Scientist: The target is a bacterial transcriptional regulator of the ArsR family, with this sequence: MAASAQARLTRQSPKAAMVFAALGDPTRLALVVRLSDGSRCSIAQLSDGQPLTRQAISKHLRVLEDAHVVRSERAGRENLYVLDPKPIEDLRGYIELVSRQWDAALSRLKFFVEE

The starting minibinder is: SSSELESLIEYMRRLMRRMQRRVLRDEDGSIKVLIALAASVAAINKLIKALASGDGDSFPELESAVRFVEKPAKIIKEAAKEKS

Predicted structure:
Amino acid sequence: MAASAQARLTRQSPKAAMVFAALGDPTRLALVVRLSDGSRCSIAQLSDGQPLTRQAISKHLRVLEDAHVVRSERAGRENLYVLDPKPIEDLRGYIELVSRQWDAALSRLKFFVEE
Amino acid sequence: SSSELESLIEYMRRLMRRMQRRVLRDEDGSIKVLIALAASVAAINKLIKALASGDGDSFPELESAVRFVEKPAKIIKEAAKEKS
Repeated sequence: MAASAQARLTRQSPKAAMVFAALGDPTRLALVVRLSDGSRCSIAQLSDGQPLTRQAISKHLRVLEDAHVVRSERAGRENLYVLDPKPIEDLRGYIELVSRQWDAALSRLKFFVEE
Repeated sequence: SSSELESLIEYMRRLMRRMQRRVLRDEDGSIKVLIALAASVAAINKLIKALASGDGDSFPELESAVRFVEKPAKIIKEAAKEKS
């Protein structure tokens, strides 16, 4: 039952895998959280408080755009970035499924480590 | 370091159960909480991968994954406080 549902989600999961990979970085997580209230932010605004160059932030934003987690819009001389919540909302069922299976996975890893 | 790994695994189990309760309760679906849950999936997958490699060379990656997981966990805790 659970294996069949997971197999279906896995086959549909190239987009999900991109979203998870995009969010699995401390810098990108911070950027997405910053945008999570609906703010529209330039790279300058997103770089504020970050130890990285604007060029590095821009590369992270490109990863997020490729995963469709953020969109950019031209506003005069600058691009503004905004969260697109749909790919993240679409992960709810997959997050639920995966979290049920983690107890077994972590138990197997605990056993392996205790050797 | 064996007891350190056991402590880490138990921490991850507690985080997983907290995430399960948050997802399954169909609570107010704050996008910030969903972001944190998705980031936790990514972090746990990295952790599982590092542990499955089965060598000492993956210990720095393991520490990095654990430190990363704490970020979304903090977001989830803060969201819970705002509802109390």

All structures and binding effects here are predicted, not measured.

Before I order the binder with p.Leu5Met/p.Ala39Met, does that hurt predicted binding?

Colleague: Yes, severely, and no reliable complex emerges. Binder Leu5 originally rests against target Val113, and binder Ala39 against target Leu29. Methionine may overfill the alanine's space, but either change could be responsible.

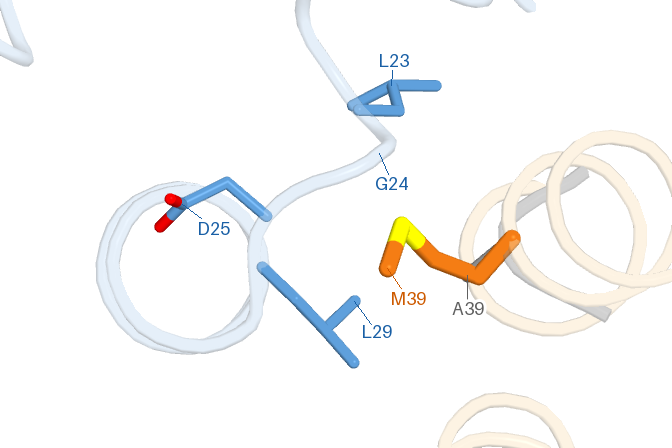
The p.Ala39Met change near target Leu23, Gly24, Asp25 and Leu29, with the old side chain gray, the new one orange and target residues blue. Each close-up shows one of several predicted models, with close polar atoms joined by dashes; some don't hold up in repeat predictions, and the text doesn't count them.

Scientist: Is p.Gln20Lys predicted to bind more strongly than the start?

Colleague: No, about equally, so the start remains the working design. Lysine gives up glutamine's hydrogen bond to the backbone of target Ser99 and forms a salt bridge with target Asp103. Binder Arg13 loses its own bridge to that aspartate, so the effects may cancel.

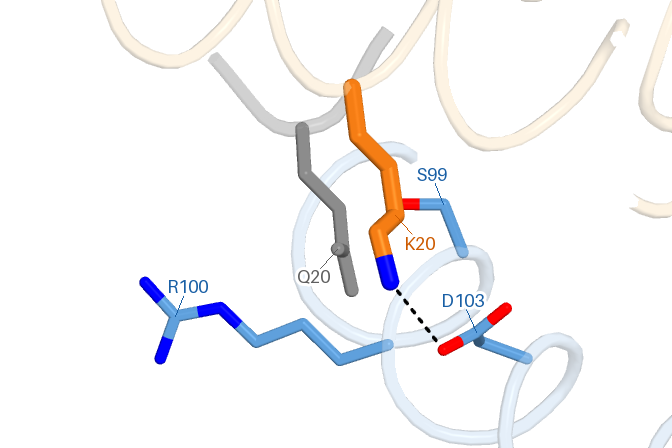
The p.Gln20Lys change near target Ser99, Arg100 and Asp103.

Scientist: Judge p.Lys46Gln: does predicted binding drop?

Colleague: No, it climbs, and this becomes the working design. Both side chains hydrogen-bond to the backbone of target Gly24, which needs no charged partner. Elsewhere, binder Met19 leaves target Trp102 and binder Gln20 loses its hydrogen bond, so the contacts don't explain the gain.

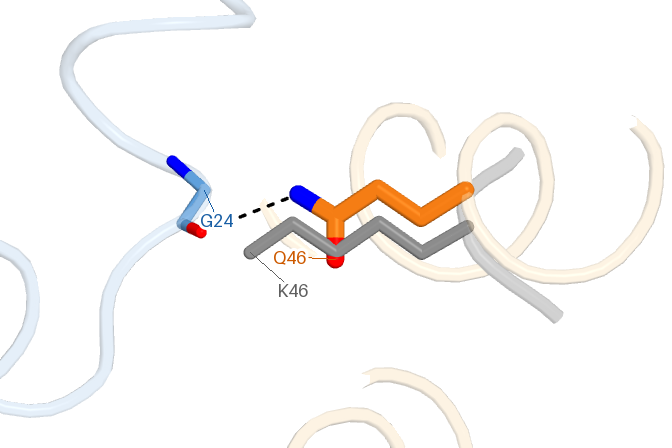
The p.Lys46Gln change beside target Gly24.

Scientist: Would p.Gln20Val hurt binding in the model?

Colleague: Yes, predicted binding suffers, so glutamine stays. It only grazes target Ser99, whereas valine lies against both Ser99 and target Ile95. Since lysine was tolerated, I infer that a long polar side chain suits this spot better than a short, branched, greasy one.

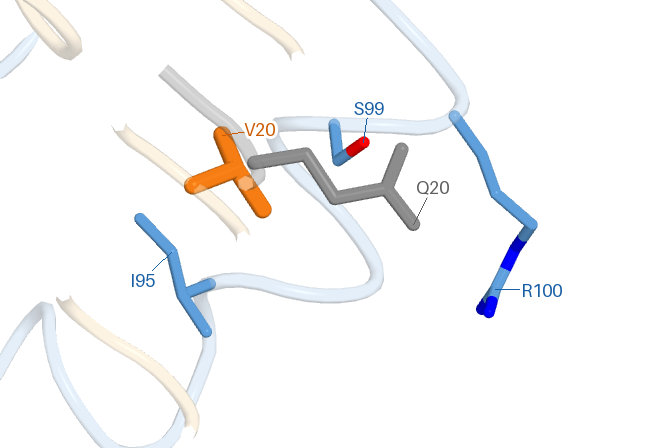
The p.Gln20Val change near target Ile95, Ser99 and Arg100.

Scientist: Is p.Ile31Arg/p.Ala39Val a stronger binder by prediction?

Colleague: No, it's predicted far weaker, without a dependable bound structure, and is discarded. Binder Ile31, in the second helix, sits against target Pro85 and Ile88, a nonpolar patch that may reject a charge. Valine could also crowd target Leu29; the trial can't separate them.

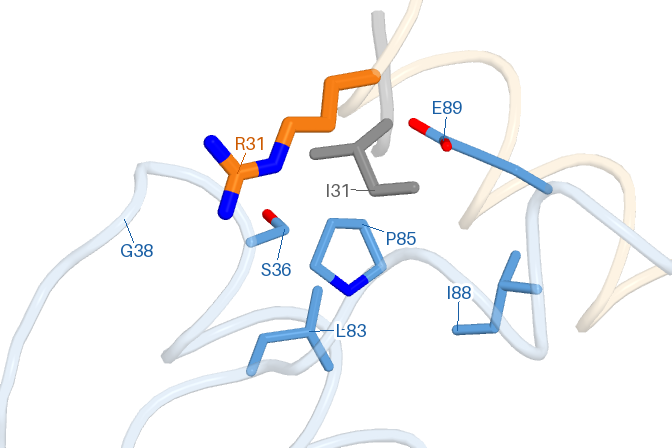
The p.Ile31Arg change near target Ser36, Gly38, Leu83, Pro85, Ile88 and Glu89.

Scientist: With p.Ser2Asn/p.Ile9Asn, does computed binding drop?

Colleague: Yes, steeply. The model can't place the binder with confidence, so neither change stays. Binder Ser2 only brushes the target, while binder Ile9 nestles among target Leu106, Leu109 and Lys110. Making that hydrophobic contact polar is the likelier cause, though it isn't tested alone.

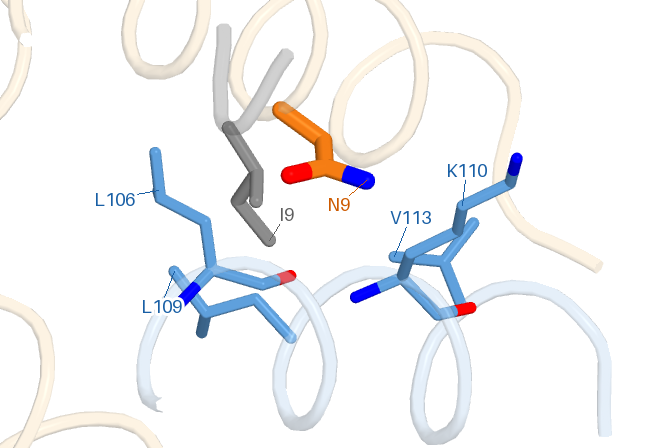
The p.Ile9Asn change near target Leu106, Leu109, Lys110 and Val113.

Scientist: Before p.Ser2Lys/p.Phe68Lys goes on the order sheet, does it hurt?

Colleague: Yes, predicted binding suffers, so we leave it off. Binder Phe68, in the third helix, covers target Gly24, Asp25, Pro26 and Leu29; lysine keeps only Pro26. Binder Gln46 also loses its hydrogen bond. Binder Lys2 gains one to the backbone of target Glu115, which seems too little to replace the ring's broad coverage.

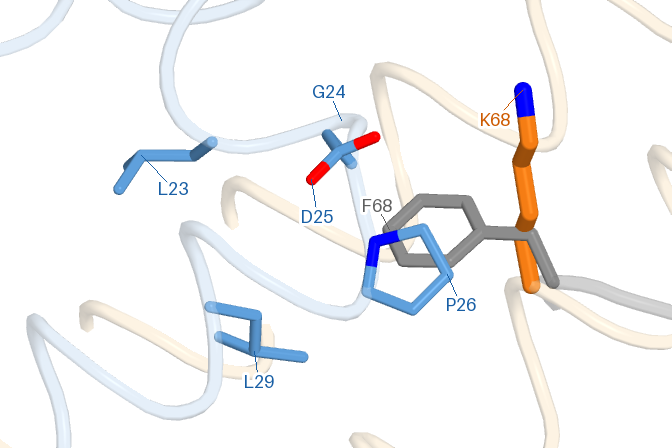
The p.Phe68Lys change near target Leu23, Gly24, Asp25, Pro26 and Leu29.

Scientist: Does p.Asp28Tyr/p.Leu37Ile give a stronger predicted binder than the working design?

Colleague: No, a weaker one, and it's set aside. Tyrosine reaches target Arg92 from a binder loop where aspartate had no stable partner, and isoleucine keeps leucine's contact with target Ile95. The contacts don't account for the decline, though isoleucine generally favors helices less than leucine.

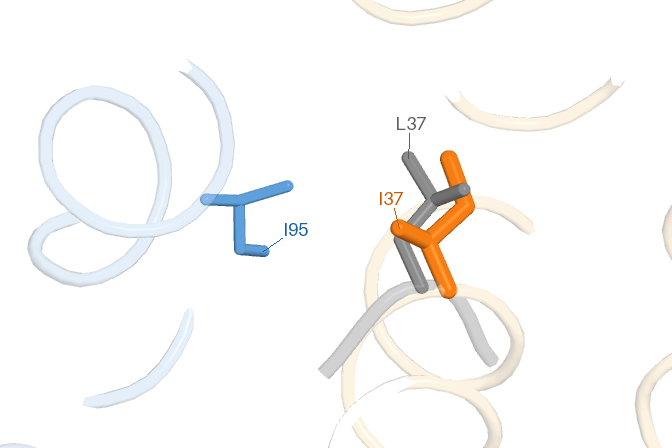
The p.Leu37Ile change beside target Ile95.

Scientist: Judge p.Asp28Asn/p.Ala42Gly/p.Ala52Glu: does modelled binding fall?

Colleague: No, it rises, and all three enter the working design. Binder positions 28 and 52 have no lasting target contact before or after, and glycine touches target Phe20 less than alanine did. Binder Met12 and Met16 now meet target Leu106, perhaps through a shift in seating, but no single change can take the credit.

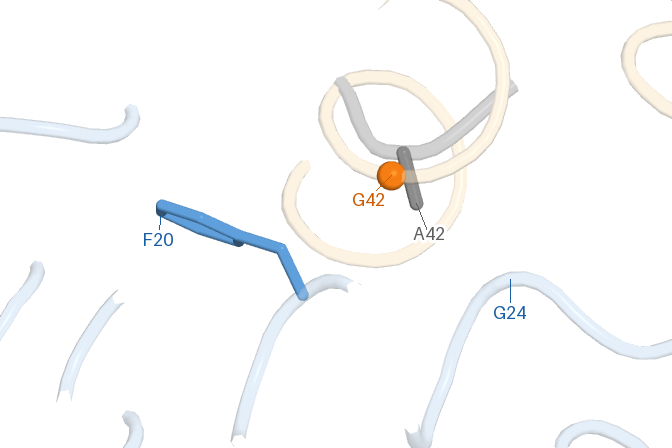
The p.Ala42Gly change near target Phe20 and Gly24.

Scientist: Is p.Ile44Val expected to hurt binding?

Colleague: Yes, it's predicted to suffer, so isoleucine stays. Valine keeps the contact with target Trp102 and adds target Leu106, but binder Met16 loses Leu106 and binder Met19 loses Trp102. The smaller side chain may unsettle this hydrophobic cluster.

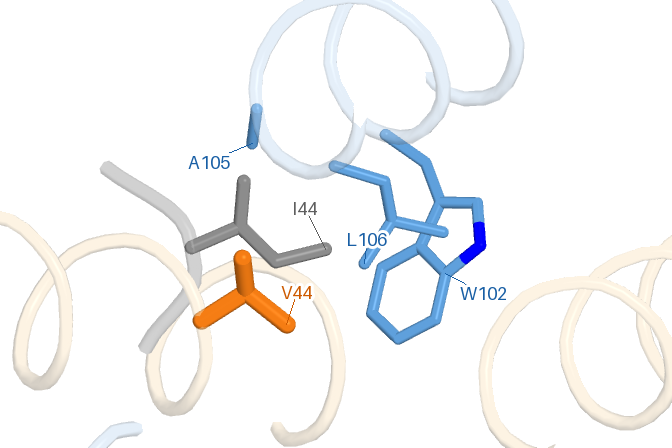
The p.Ile44Val change near target Trp102, Ala105 and Leu106.

Scientist: Is the p.Ala38Val variant stronger in the predictions?

Colleague: No, it's predicted weaker, and the working design stands. Alanine meets target Phe20 and Ile95; valine keeps Phe20 and trades Ile95 for target Val19, Leu23 and Leu91. That looks like a good hydrophobic match, so the contacts alone don't explain the loss.

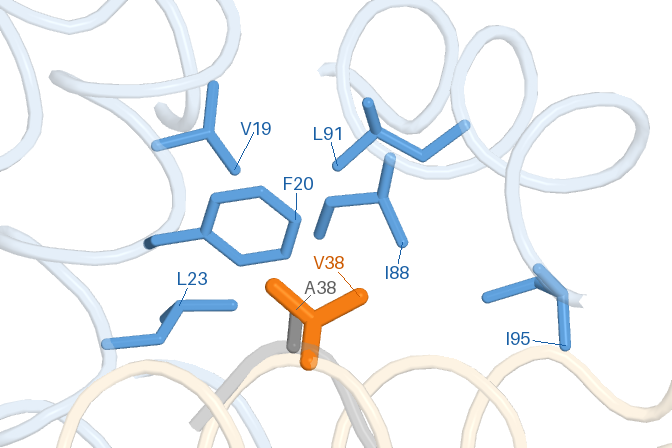
The p.Ala38Val change near target Val19, Phe20, Leu23, Ile88, Leu91 and Ile95.

Scientist: Does predicted binding drop with p.Met19Leu/p.Ile75Val?

Colleague: Yes, sharply, so both are rejected. Binder Met19 leans on target Trp102, which leucine fails to hold. Binder Ile75 rests on target Leu29, whereas valine merely skims target Val33. Both substitutions look conservative, but each shortens the side chain's reach, and either or both may matter.

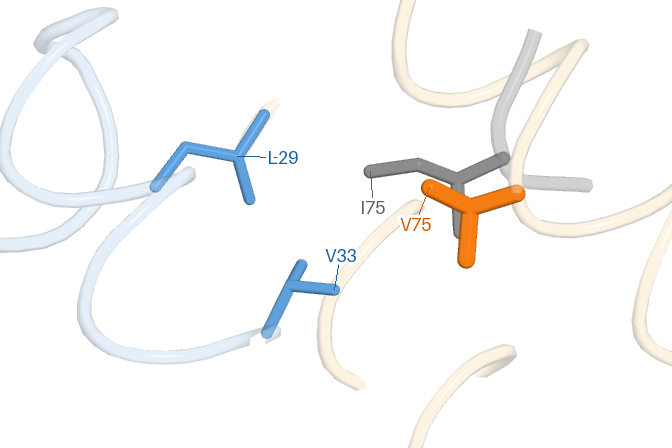
The p.Ile75Val change near target Leu29 and Val33.

Scientist: Before I order p.Leu5Met/p.Leu34Phe, does the model say it hurts?

Colleague: Yes, badly: no trustworthy complex is predicted, so skip it. Binder Leu34 fits among target Ile88, Glu89, Arg92 and Ile95, where a rigid ring may be too bulky. But p.Leu5Met, beside target Val113, also featured in the first trial's collapse and remains a suspect.

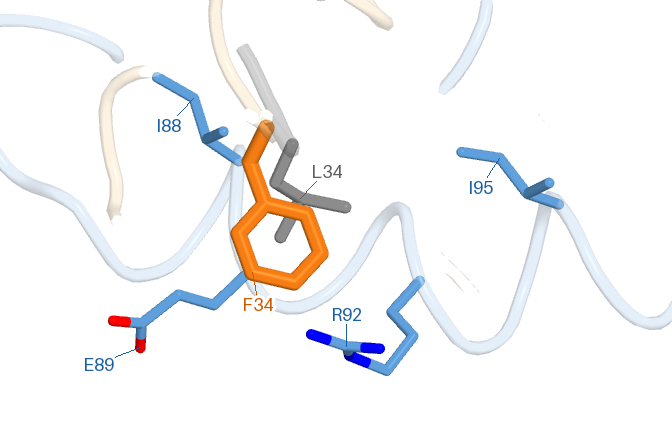
The p.Leu34Phe change near target Ile88, Glu89, Arg92 and Ile95.

Scientist: Is p.Ala38Val/p.Pro72Ala a stronger predicted binder?

Colleague: Yes, stronger, and it becomes the working design. Valine settles against target Phe20, Leu23 and Leu91, and binder Gln20 hydrogen-bonds to target Ser99. Since p.Ala38Val alone was worse on the same background, p.Pro72Ala makes the difference. Proline and alanine both only graze target Leu29, so I suspect that removing proline relaxes the binder's third helix and helps accommodate the valine.

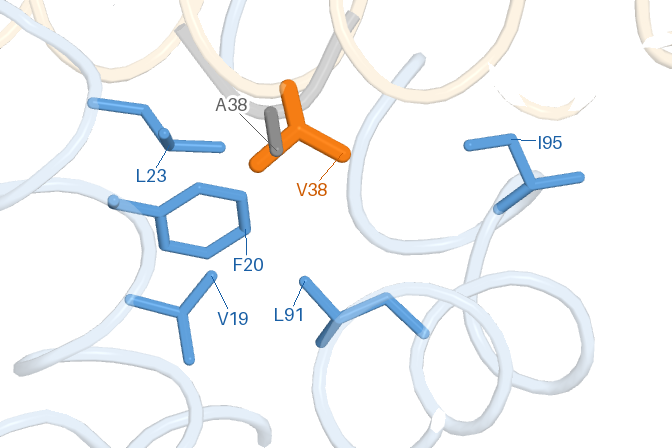
The p.Ala38Val change near target Val19, Phe20, Leu23, Leu91 and Ile95.

Scientist: Judge p.Ala39Gly/p.Val41Thr: does computed binding drop?

Colleague: No, it holds about steady, and the working design is unchanged. Glycine gives up alanine's snug contact with target Leu23 and Leu29. Threonine, shaped much like valine, keeps target Phe20 and Trp102 but loses target Val98. Together, a little less bulk and a little more polarity seem tolerable.

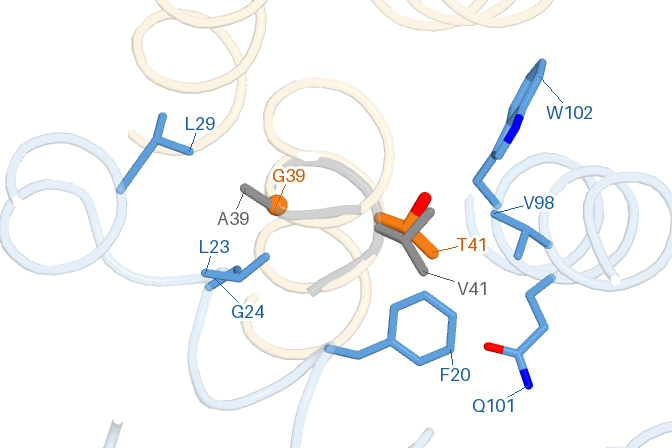
The p.Ala39Gly/p.Val41Thr changes near target Phe20, Leu23, Gly24, Leu29, Val98, Gln101 and Trp102.

Scientist: Would ordering p.Glu6Ala/p.Ala43Asn cost us predicted binding?

Colleague: No, it's predicted to help, and both join the working design. Alanine removes a negative charge close to target Glu114 and rests against that residue and target Lys110. Asparagine hydrogen-bonds to the backbone of target Gly24, which binder Ala43 scarcely reached. Less repulsion and the new bond are both plausible causes.

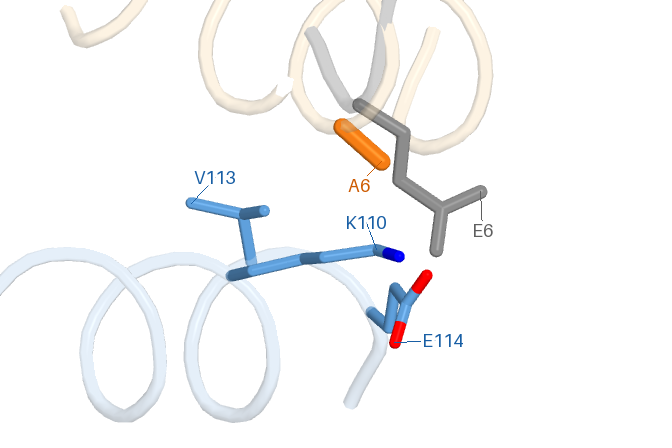
The p.Glu6Ala change near target Lys110, Val113 and Glu114.

Scientist: Is p.Ser2Glu/p.Ala39Tyr expected to bind more strongly?

Colleague: No, it's predicted far weaker, with no credible docked arrangement. Tyrosine probably overfills the space binder Ala39 occupies against target Leu23 and Leu29. Glutamate at binder position 2 could also repel nearby target Glu114.

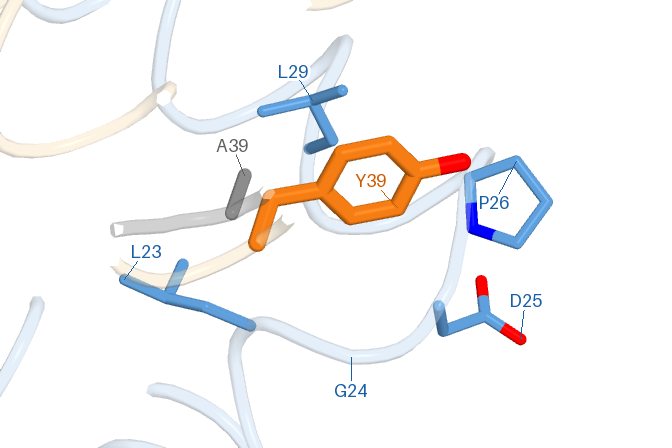
The p.Ala39Tyr change near target Leu23, Gly24, Asp25, Pro26 and Leu29.

Scientist: Which design comes out best overall?

Colleague: The one carrying p.Glu6Ala/p.Asp28Asn/p.Ala38Val/p.Ala42Gly/p.Ala43Asn/p.Lys46Gln/p.Ala52Glu/p.Pro72Ala. It's predicted to bind far better than the start, with a confidently modelled interface.

Its sequence is: SSSELASLIEYMRRLMRRMQRRVLRDENGSIKVLIALVASVGNINQLIKALESGDGDSFPELESAVRFVEKAAKIIKEAAKEKS

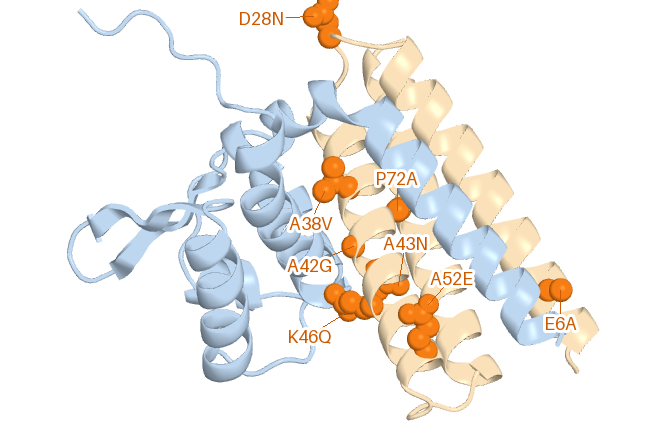
The final complex, with the target pale blue, the binder pale orange and side chains that differ from the start shown as orange spheres.

Scientist: So what does this target want from a binder?

Colleague: The predictions favor a broad hydrophobic face with polar edges. In the binder's first helix, Leu5, Ile9, Met12 and Met16 cover the target from Trp102 to Val113. In the second, Ile31, Leu34, Ile35 and Leu37 meet the target stretch from Pro85 to Ile95, Val38 and Val41 meet target Phe20, and Ile44 meets target Leu106. Binder Phe68 and Ile75 cover target Leu29. Valine at binder position 38 is favored only alongside alanine at 72.

At the edges, the predicted complex has binder Asn43 and Gln46 bonding to the backbone of target Gly24, and a long polar residue at binder position 20 by target Ser99. Salt bridges link binder Arg13 and Arg17 to target Asp103, and binder Glu10 to target Lys110.

The predictions argue against shortening binder Ile44 and, less certainly because the changes came in pairs, against shortening Met19 or Ile75, making positions 9, 31 or 68 polar, or placing an acid near target Glu114. Keep binder position 39 small: every variant enlarging it is predicted far worse, though each also carries another change.